Nanobody substitutions against a HIT family protein

The target is a HIT family protein from the Bacteroidota/Chlorobiota group.

Target sequence: MKKEDCIFCNIESGAIILNNEMGFVIKDKYPQSKGHLLIIPNDHYENYFDLPEDIRNSLWDLADKAKLLCDSELSPPGYNININNGRSAGQIVMHAHIHLIPRYAK

Starting nanobody (VHH), numbered sequentially along the chain: QLQLVESGGGLVQAGGSMRLSCAASGSIRTLSMGWHRQAPGKQRELVAAIFQDNTRYDDSVKGRFTISRDNTKNTVYLQMNSLKVEDTAVYYCARRLLLLNLADYWGQGTQVTVSS

A model of the two together, with the target as the first chain:
């Protein structure tokens, strides 16, 4: 289920870093840190809480792989994981996505 | 330092198959690895890459080439089927930095020549 004017429904294949059957990983265009990645379902759902269980589980499997990639290439000592659900929580692109944000020592 | 040694190249008739191997001097389990090729007079280009169970292929080789790895042997493979004359190139194994979309360690290369 794709929405014509949604940027996450229309991601160029060259931007995809990792994917599985139900989701994909891209770099955040406005990263909070080096290696900030987004984990995004293929299908258009606005809210994380609307995701079917199988899609939700698939995204967390992909997040684990994205974390291992960041470990291998950037070795950050820590991570934040964020999900913004709704505009009042700072969601800007209304297509559910998980932020994986590497954090480095100050 | 990581050392990469390619093998398996040679002469093959168009339509044929060939398997390249890349032996690494250390563990590749957590690395992004890839095969690149450089045809005469052309730039070196990515052919295929692998990180864990995620693979990526250049459009020109999709459906014909398969990248795989054996972590117990620290070896990456490139199975090449339905070979074409335009696949003729030196093939290089590389460790890739997937987040930076570049390669930082290279093997010596192995020649693949596809005859008509």
């Amino acid at each position: 289920m794709k929405k014509e004017d949604c940027i996450f429904c229309n991601i160029e294949s060259g931007a995809i870093i990792l994917n599985n059957e139900m989701g994909f990983v891209i770099k955040d265009k406005y990263p909070q840190s080096k290696g900030h990645l987004l984990i995004i379902p293929n299908d258009h759902y606005e809210n994380y809480f609307d995701l079917p269980e199988d899609i939700r589980n698939s995204l967390w499997d992909l997040a684990d792989k994205a974390k291992l990639l960041c470990d291998s290439e950037l070795s950050p000592p820590g991570y934040n994981i964020n999900i913004n659900n709704g505009r009042s929580a700072g969601q800007i692109v209304m297509h559910a996505h998980i932020h994986l944000i590497p954090r480095y020592a100050k | 330092q990581l050392q990469l040694v390619e093998s398996g190249g040679g002469l093959v008739q168009a339509g044929g198959s060939m398997r390249l191997s890349c032996a690494a001097s250390g563990s590749i389990r957590t690395l992004s690895m890839g095969w690149h090729r450089q045809a005469p007079g052309k730039q070196r280009e990515l052919v295929a890459a692998i990180f864990q169970d995620n693979t990526r292929y250049d459009d020109s080789v999709k459906g014909r080439f398969t990248i795989s790895r054996d972590n117990t042997k620290n070896t990456v493979y490139l199975q090449m089927n339905s070979l074409k004359v335009e696949d003729t190139a030196v093939y290089y194994c590389a460790r890739r930095l997937l987040l930076l979309n570049l390669a930082d360690y290279w093997g010596q290369g192995t020649q693949v020549t596809v005859s008509s």

All structures and binding outcomes here are computed predictions, and none has been checked by experiment.

1. What does L98→W, in the nanobody's CDR3, do to the starting design? Result: The variant is predicted to bind worse, so the starting design remains the baseline. Leucine lies against target I17 and L69. Tryptophan keeps L69 and the backbone hydrogen bond to target E73, shifts its packing to target L18, and hydrogen-bonds to the backbone of I17. Next door, binder L99 loses contact with target C70. With gains and losses mixed, the contacts alone do not explain the decline.

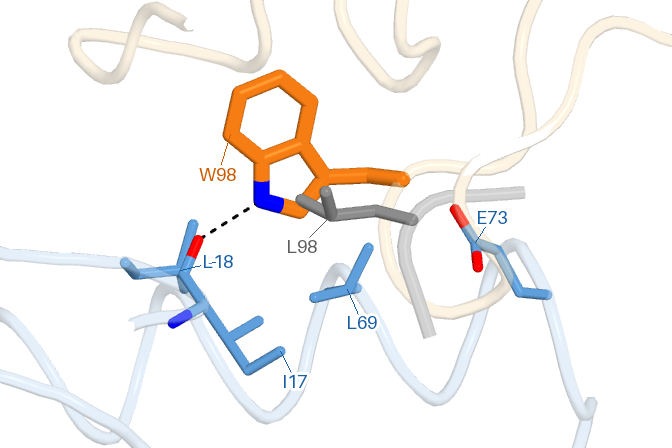
L98→W beside target I17, L18, L69 and E73, with the old side chain in gray, the new one in orange and target residues in blue. Dashes in these pictures mark polar contacts in a single prediction; only those that persist from model to model count as bonds in the text.

2. How does the design respond to L99→G in CDR3? Result: The modelled interaction gets much weaker, and leucine stays. Binder L99 nestles among target L37, L69, C70, E73 and L74, while its backbone hydrogen-bonds to target K27 and E73. With glycine, the nanobody cannot be placed reliably on the target. Removing the side chain probably empties a largely hydrophobic pocket and may also loosen the loop.

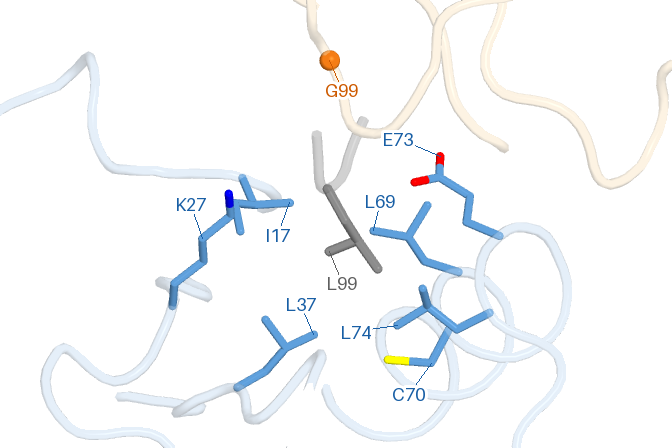
L99→G laid onto the earlier design's pose, with target K27, L37, L69, C70, E73 and L74.

3. What follows from F51→M in CDR2? Result: This variant underperforms the baseline in silico and is dropped. The phenylalanine ring spans target L18, L68 and L69, whereas methionine reaches only L18 and L69. Binder L98 also loses target I17, and new contacts from binder Q52 to target K65 and binder N54 to target N19 do not compensate. A flexible chain seems to cover this leucine patch less well than a broad, rigid ring.

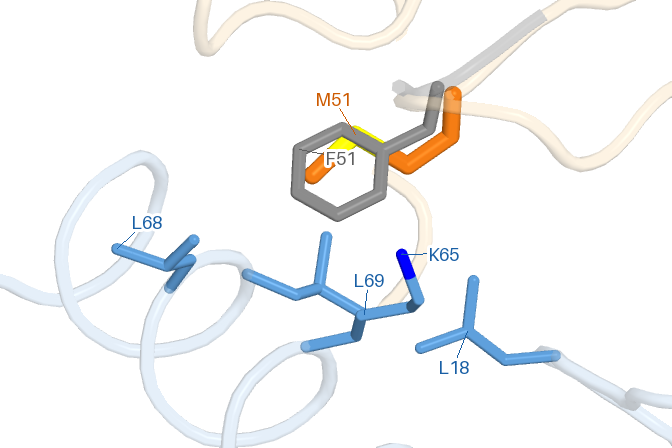
F51→M with target L18, K65, L68 and L69.

4. How does D53→Y in CDR2 compare with the baseline? Result: It is predicted to bind more weakly, so aspartate is retained. Binder D53 forms a salt bridge with target K65, while tyrosine finds no lasting partner. The likely cost is the lost charge pair, which a neutral aromatic side chain cannot reproduce.

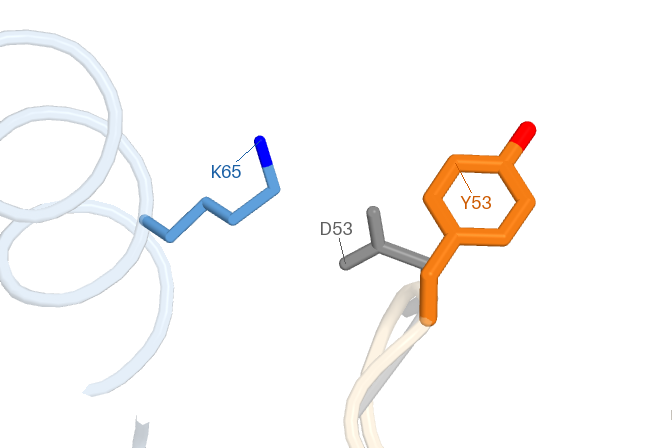
D53→Y beside target K65.

5. What is the effect of Q52→L, also in CDR2? Result: The variant is predicted to bind better and becomes the baseline. Glutamine only grazes target K65 and L68, whereas leucine settles against both of these helix residues. Lysine has a long hydrocarbon stem beneath its charged tip, so K65 and L68 together plausibly offer a surface better suited to a nonpolar side chain than to an amide.

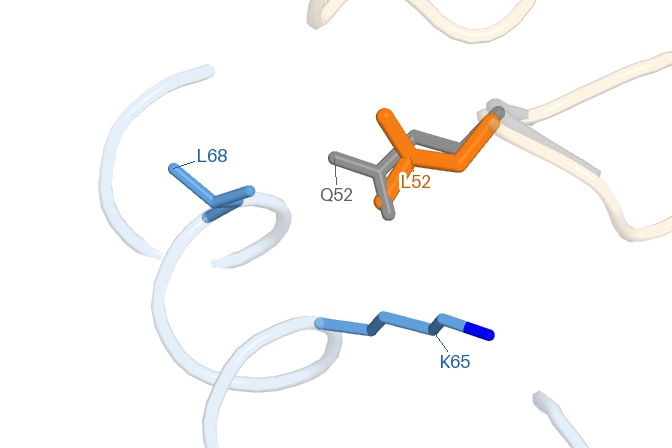
Q52→L with target K65 and L68.

6. With L52 in place, what does L97→R in CDR3 do? Result: Predicted binding is essentially unchanged, and the baseline keeps leucine. Arginine rests against target E73 as leucine does, and binder L99 picks up a contact with target I17. Despite the opposite charges, no salt bridge with E73 appears. Arginine's hydrocarbon stem may simply stand in for leucine.

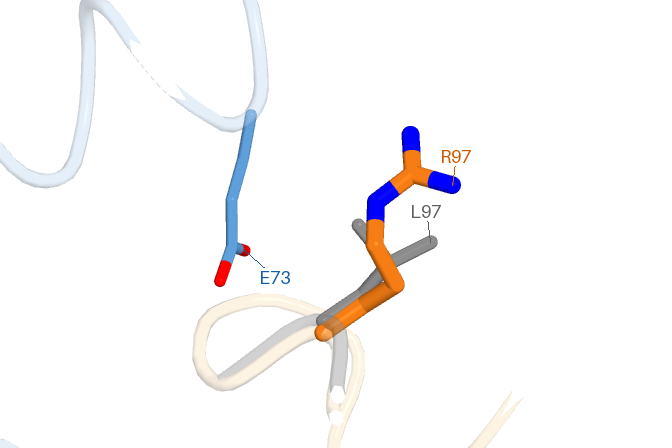
L97→R beside target E73.

7. What about L97→T at the same position? Result: The modelled interaction gets weaker, and the substitution is set aside. Threonine still touches target E73, so no lost partner accounts for the decline. Since leucine and arginine both serve, one possibility is that a short side chain branching close to the backbone covers E73 less fully or suits the loop less well.

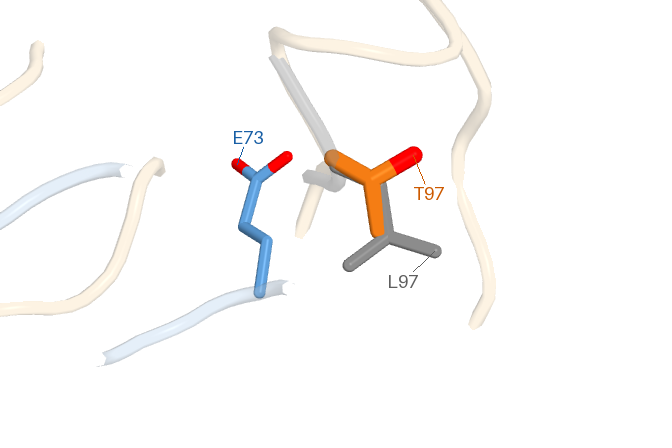
L97→T beside target E73.

8. How does L98→W fare in the baseline that carries L52? Result: Here it outperforms the baseline in silico, and W98 is carried forward. As in variant 1, tryptophan trades packing against target I17 for a hydrogen bond to its backbone, adds target L18, and keeps target L69 and E73. Binder L99 loses target L37 and C70. These contacts do not explain the reversal. The backgrounds differ only at binder position 52, which suggests that the value of a CDR3 substitution can depend on how CDR2 sits.

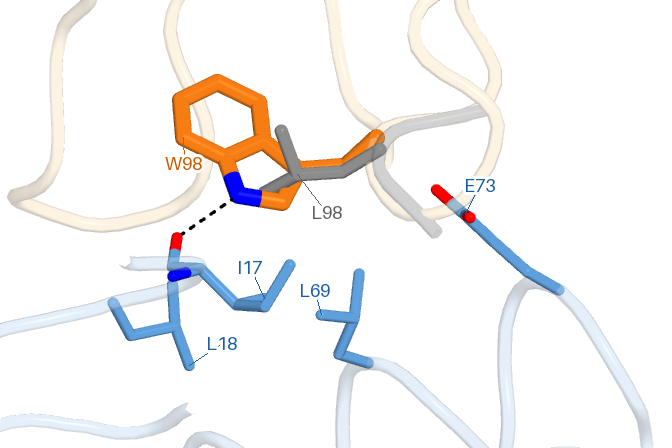
L98→W with target I17, L18, L69 and E73.

9. What happens with N54→T in CDR2? Result: The variant is predicted to bind worse, leaving the baseline as it is. Asparagine lies against target L18 and hydrogen-bonds to the backbone of target N19, in a strand. Threonine keeps the packing but loses the bond, perhaps because its hydroxyl has less reach than the amide. Binder R56 gains hydrogen bonds to the backbone of target I16 and I17, and binder L99 regains target L37, but these do not make up the difference.

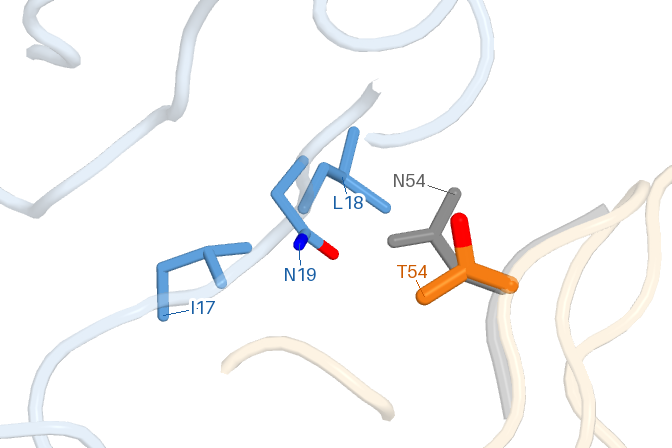
N54→T with target I17, L18 and N19.

10. Where does F51→D in CDR2 leave the design? Result: It is predicted to bind far more weakly and is discarded. The baseline ring covers target L18, L68 and L69, but the aspartate variant yields no dependable binding arrangement, so its contacts cannot be read. A small, charged group is probably a poor match for these leucines, since it would have to shed water without gaining a polar partner.

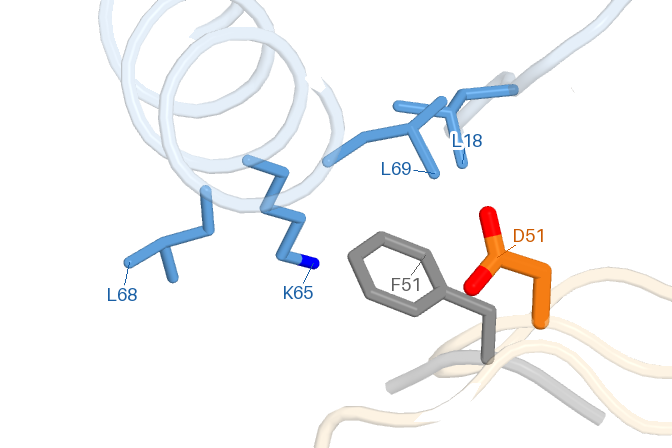
F51→D with target L18, K65, L68 and L69.

11. What is the combined effect of T30→V/S32→A/L97→R, across CDR1 and CDR3? Result: The variant performs about as well as the baseline in silico, and none of the three is adopted. Valine preserves the hydrogen bond from binder position 30 to target S72, which uses the binder's backbone and so needs no threonine hydroxyl. Binder position 32 only brushes target E73 with either side chain. Arginine keeps the packing against E73 and adds a hydrogen bond to its backbone, with no net benefit for the set.

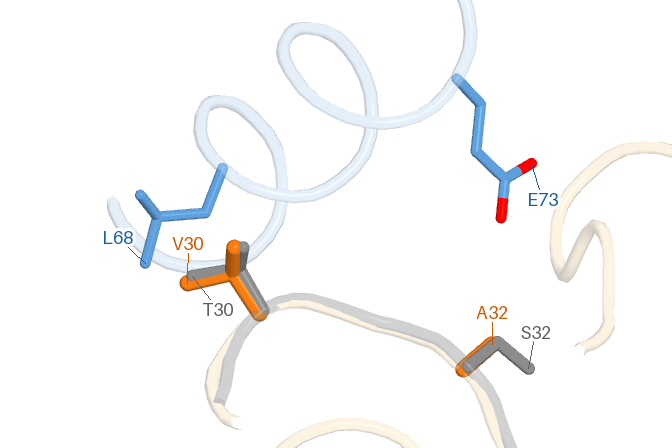
T30→V/S32→A with target L68 and E73.

12. How does W98→R in CDR3 affect the interaction? Result: Its modelled strength holds about level, and tryptophan stays. Arginine reproduces the hydrogen bond to the backbone of target I17, the packing against target L18 and L69, and the backbone bond to target E73, and it also leans on I17. Elsewhere, binder R56 bonds to the backbone of target I16 and I17, and binder L99 regains target L37. Both tryptophan and arginine combine a sizeable nonpolar portion with a hydrogen-bond donor, which may be why either serves in this background.

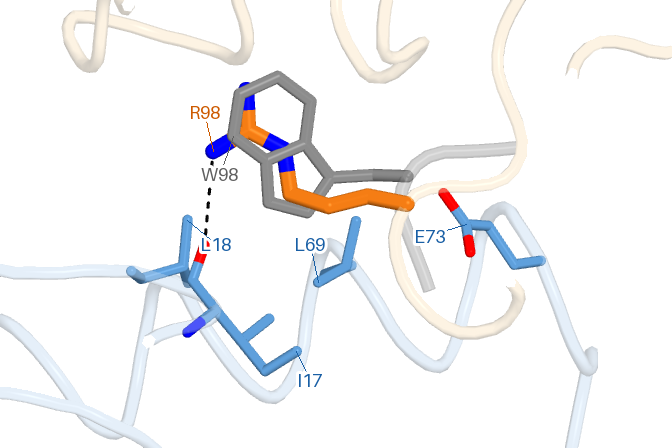
W98→R with target I17, L18, L69 and E73.

13. What comes of F51→I in CDR2? Result: The variant underperforms in silico by a wide margin, so phenylalanine remains. Like methionine, isoleucine contacts target L18 and L69 but misses L68. In addition, binder W98 loses both its bond to the backbone of target I17 and its packing against L18 and L69. New contacts from binder S32, L52 and R56, to target E73, L18 and I16 respectively, do not rescue it. Hydrophobicity alone appears insufficient, and the disturbance at W98 may explain why isoleucine costs so much.

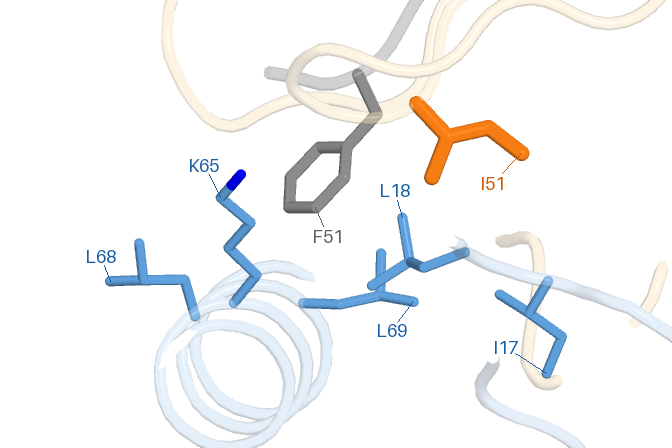
F51→I with target I17, L18, K65, L68 and L69.

14. What does L99→W in CDR3 bring? Result: The nanobody is predicted to bind more weakly, and the baseline stands. In this baseline, leucine sits against target L69 and L74, with backbone hydrogen bonds to target K27 and E73. Tryptophan instead lies against target K27, G35 and L37, and keeps only the bond to E73. Its double ring may be too large for the space beside the target's helix.

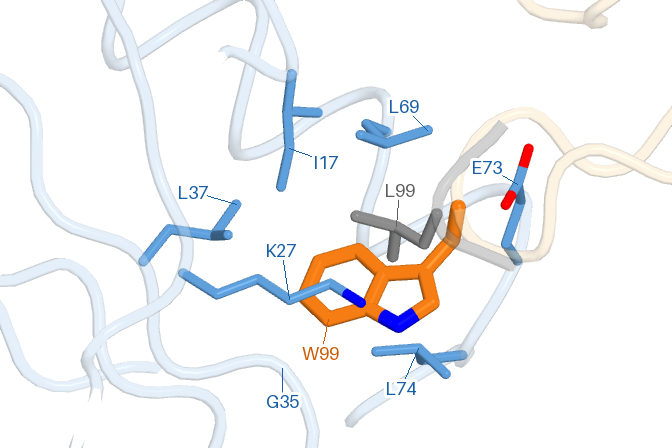
L99→W with target K27, G35, L37, L69, E73 and L74.

15. How does the design respond to L31→Y/S32→R/L52→G, across CDR1 and CDR2? Result: The modelled interaction becomes far weaker, and the set is rejected. Beforehand, binder L31 and S32 only skim target S72 and E73 respectively, while binder L52 rests on target K65. Afterwards, the nanobody's position is too uncertain to assign contacts. Crowding by the larger CDR1 residues and loss of the L52 side chain are both plausible causes, but this variant cannot separate them.

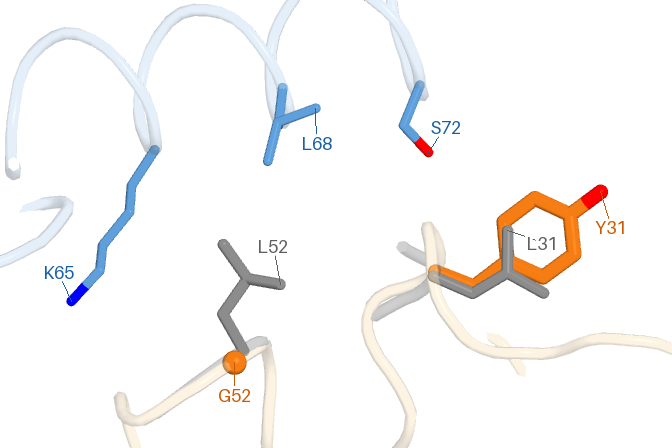
L31→Y/L52→G laid onto the earlier design's pose, with target K65, L68 and S72.

16. How does L99→F in CDR3 compare with the baseline? Result: The two are predicted to bind about equally well, so leucine is kept. Phenylalanine holds on to target L69 and L74 and adds packing against target L37, C70 and E73. The backbone hydrogen bond to E73 survives, while that to target K27 goes. Together with glycine and tryptophan, this suggests a pocket that needs filling and accepts a single ring, but has a size limit.

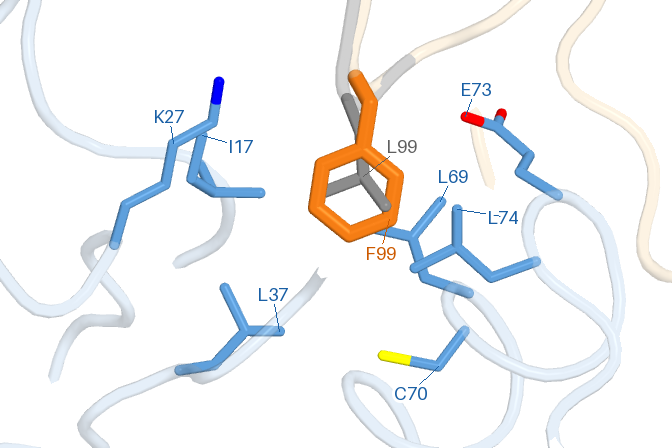
L99→F with target K27, L37, L69, C70, E73 and L74.

17. What is the effect of L100→F, one step further along CDR3? Result: The variant is predicted to bind more tightly and becomes the baseline. Leucine makes only glancing contact with target E73, whereas phenylalanine lies against target L74. Binder L99 also recovers target L37. The larger ring probably extends the hydrophobic interface onto surface that leucine leaves unused.

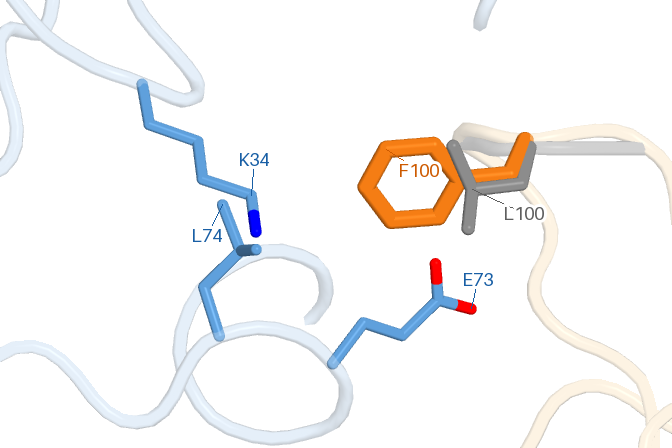
L100→F with target K34, E73 and L74.

18. What follows from S32→A/R96→E/L102→K, across CDR1 and CDR3? Result: The variant outperforms the baseline in silico, and all three substitutions are kept. Their own contacts offer no explanation: binder positions 32 and 96 remain at the fringe of target E73, and position 102 has no consistent partner before or after. Elsewhere, binder R95 gains a hydrogen bond to the backbone of target S72, while binder T30 loses its backbone bond to that residue. An indirect effect on loop shape or charge is possible, and no single substitution can take the credit.

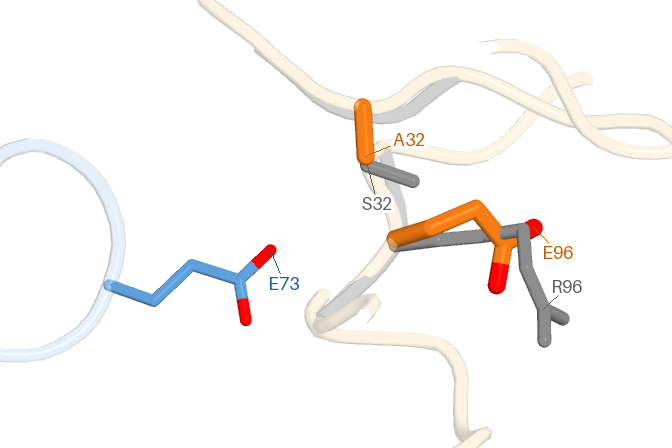
S32→A/R96→E beside target E73.

The best design overall is variant 18, which carries S32→A/Q52→L/R96→E/L98→W/L100→F/L102→K. It is predicted to bind far better than the starting nanobody, and its interface is modelled with confidence.

Final sequence: QLQLVESGGGLVQAGGSMRLSCAASGSIRTLAMGWHRQAPGKQRELVAAIFLDNTRYDDSVKGRFTISRDNTKNTVYLQMNSLKVEDTAVYYCARELWLFNKADYWGQGTQVTVSS

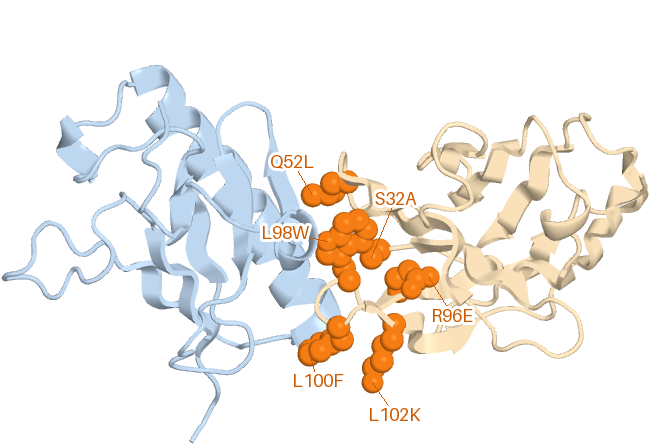
The whole final complex, with the target in pale blue, the binder in pale orange and the side chains that differ from the start as orange spheres.

The predictions favor a binder that covers this target's leucine-rich surface with well-fitted hydrophobic side chains, supported by specific polar contacts. In CDR2, they favor the ring of F51 across target L18, L68 and L69, and a nonpolar L52 against target K65. Beside these, binder D53 supplies a negative charge for K65, and binder N54 supplies an amide that reaches the backbone of target N19.

In CDR3, the predictions favor leucine or arginine at position 97, against target E73. With L52 present, position 98 does well with tryptophan or arginine, each able to cover target L18 and L69 while bonding to the backbone of target I17. Position 99 suits leucine or phenylalanine in the pocket around target L37, L69 and L74, and the binder's backbone at 98 and 99 hydrogen-bonds to E73. Binder F100 extends the final interface over target K34 and L74.

The predictions disfavor methionine and especially isoleucine or aspartate at binder position 51, tyrosine at 53, threonine at 54 or 97, and glycine or tryptophan at 99. They also disfavor bulky residues at 31 and 32 combined with glycine at 52. Tryptophan at 98 is favored only once L52 is present, so a substitution is best judged in the design that will carry it.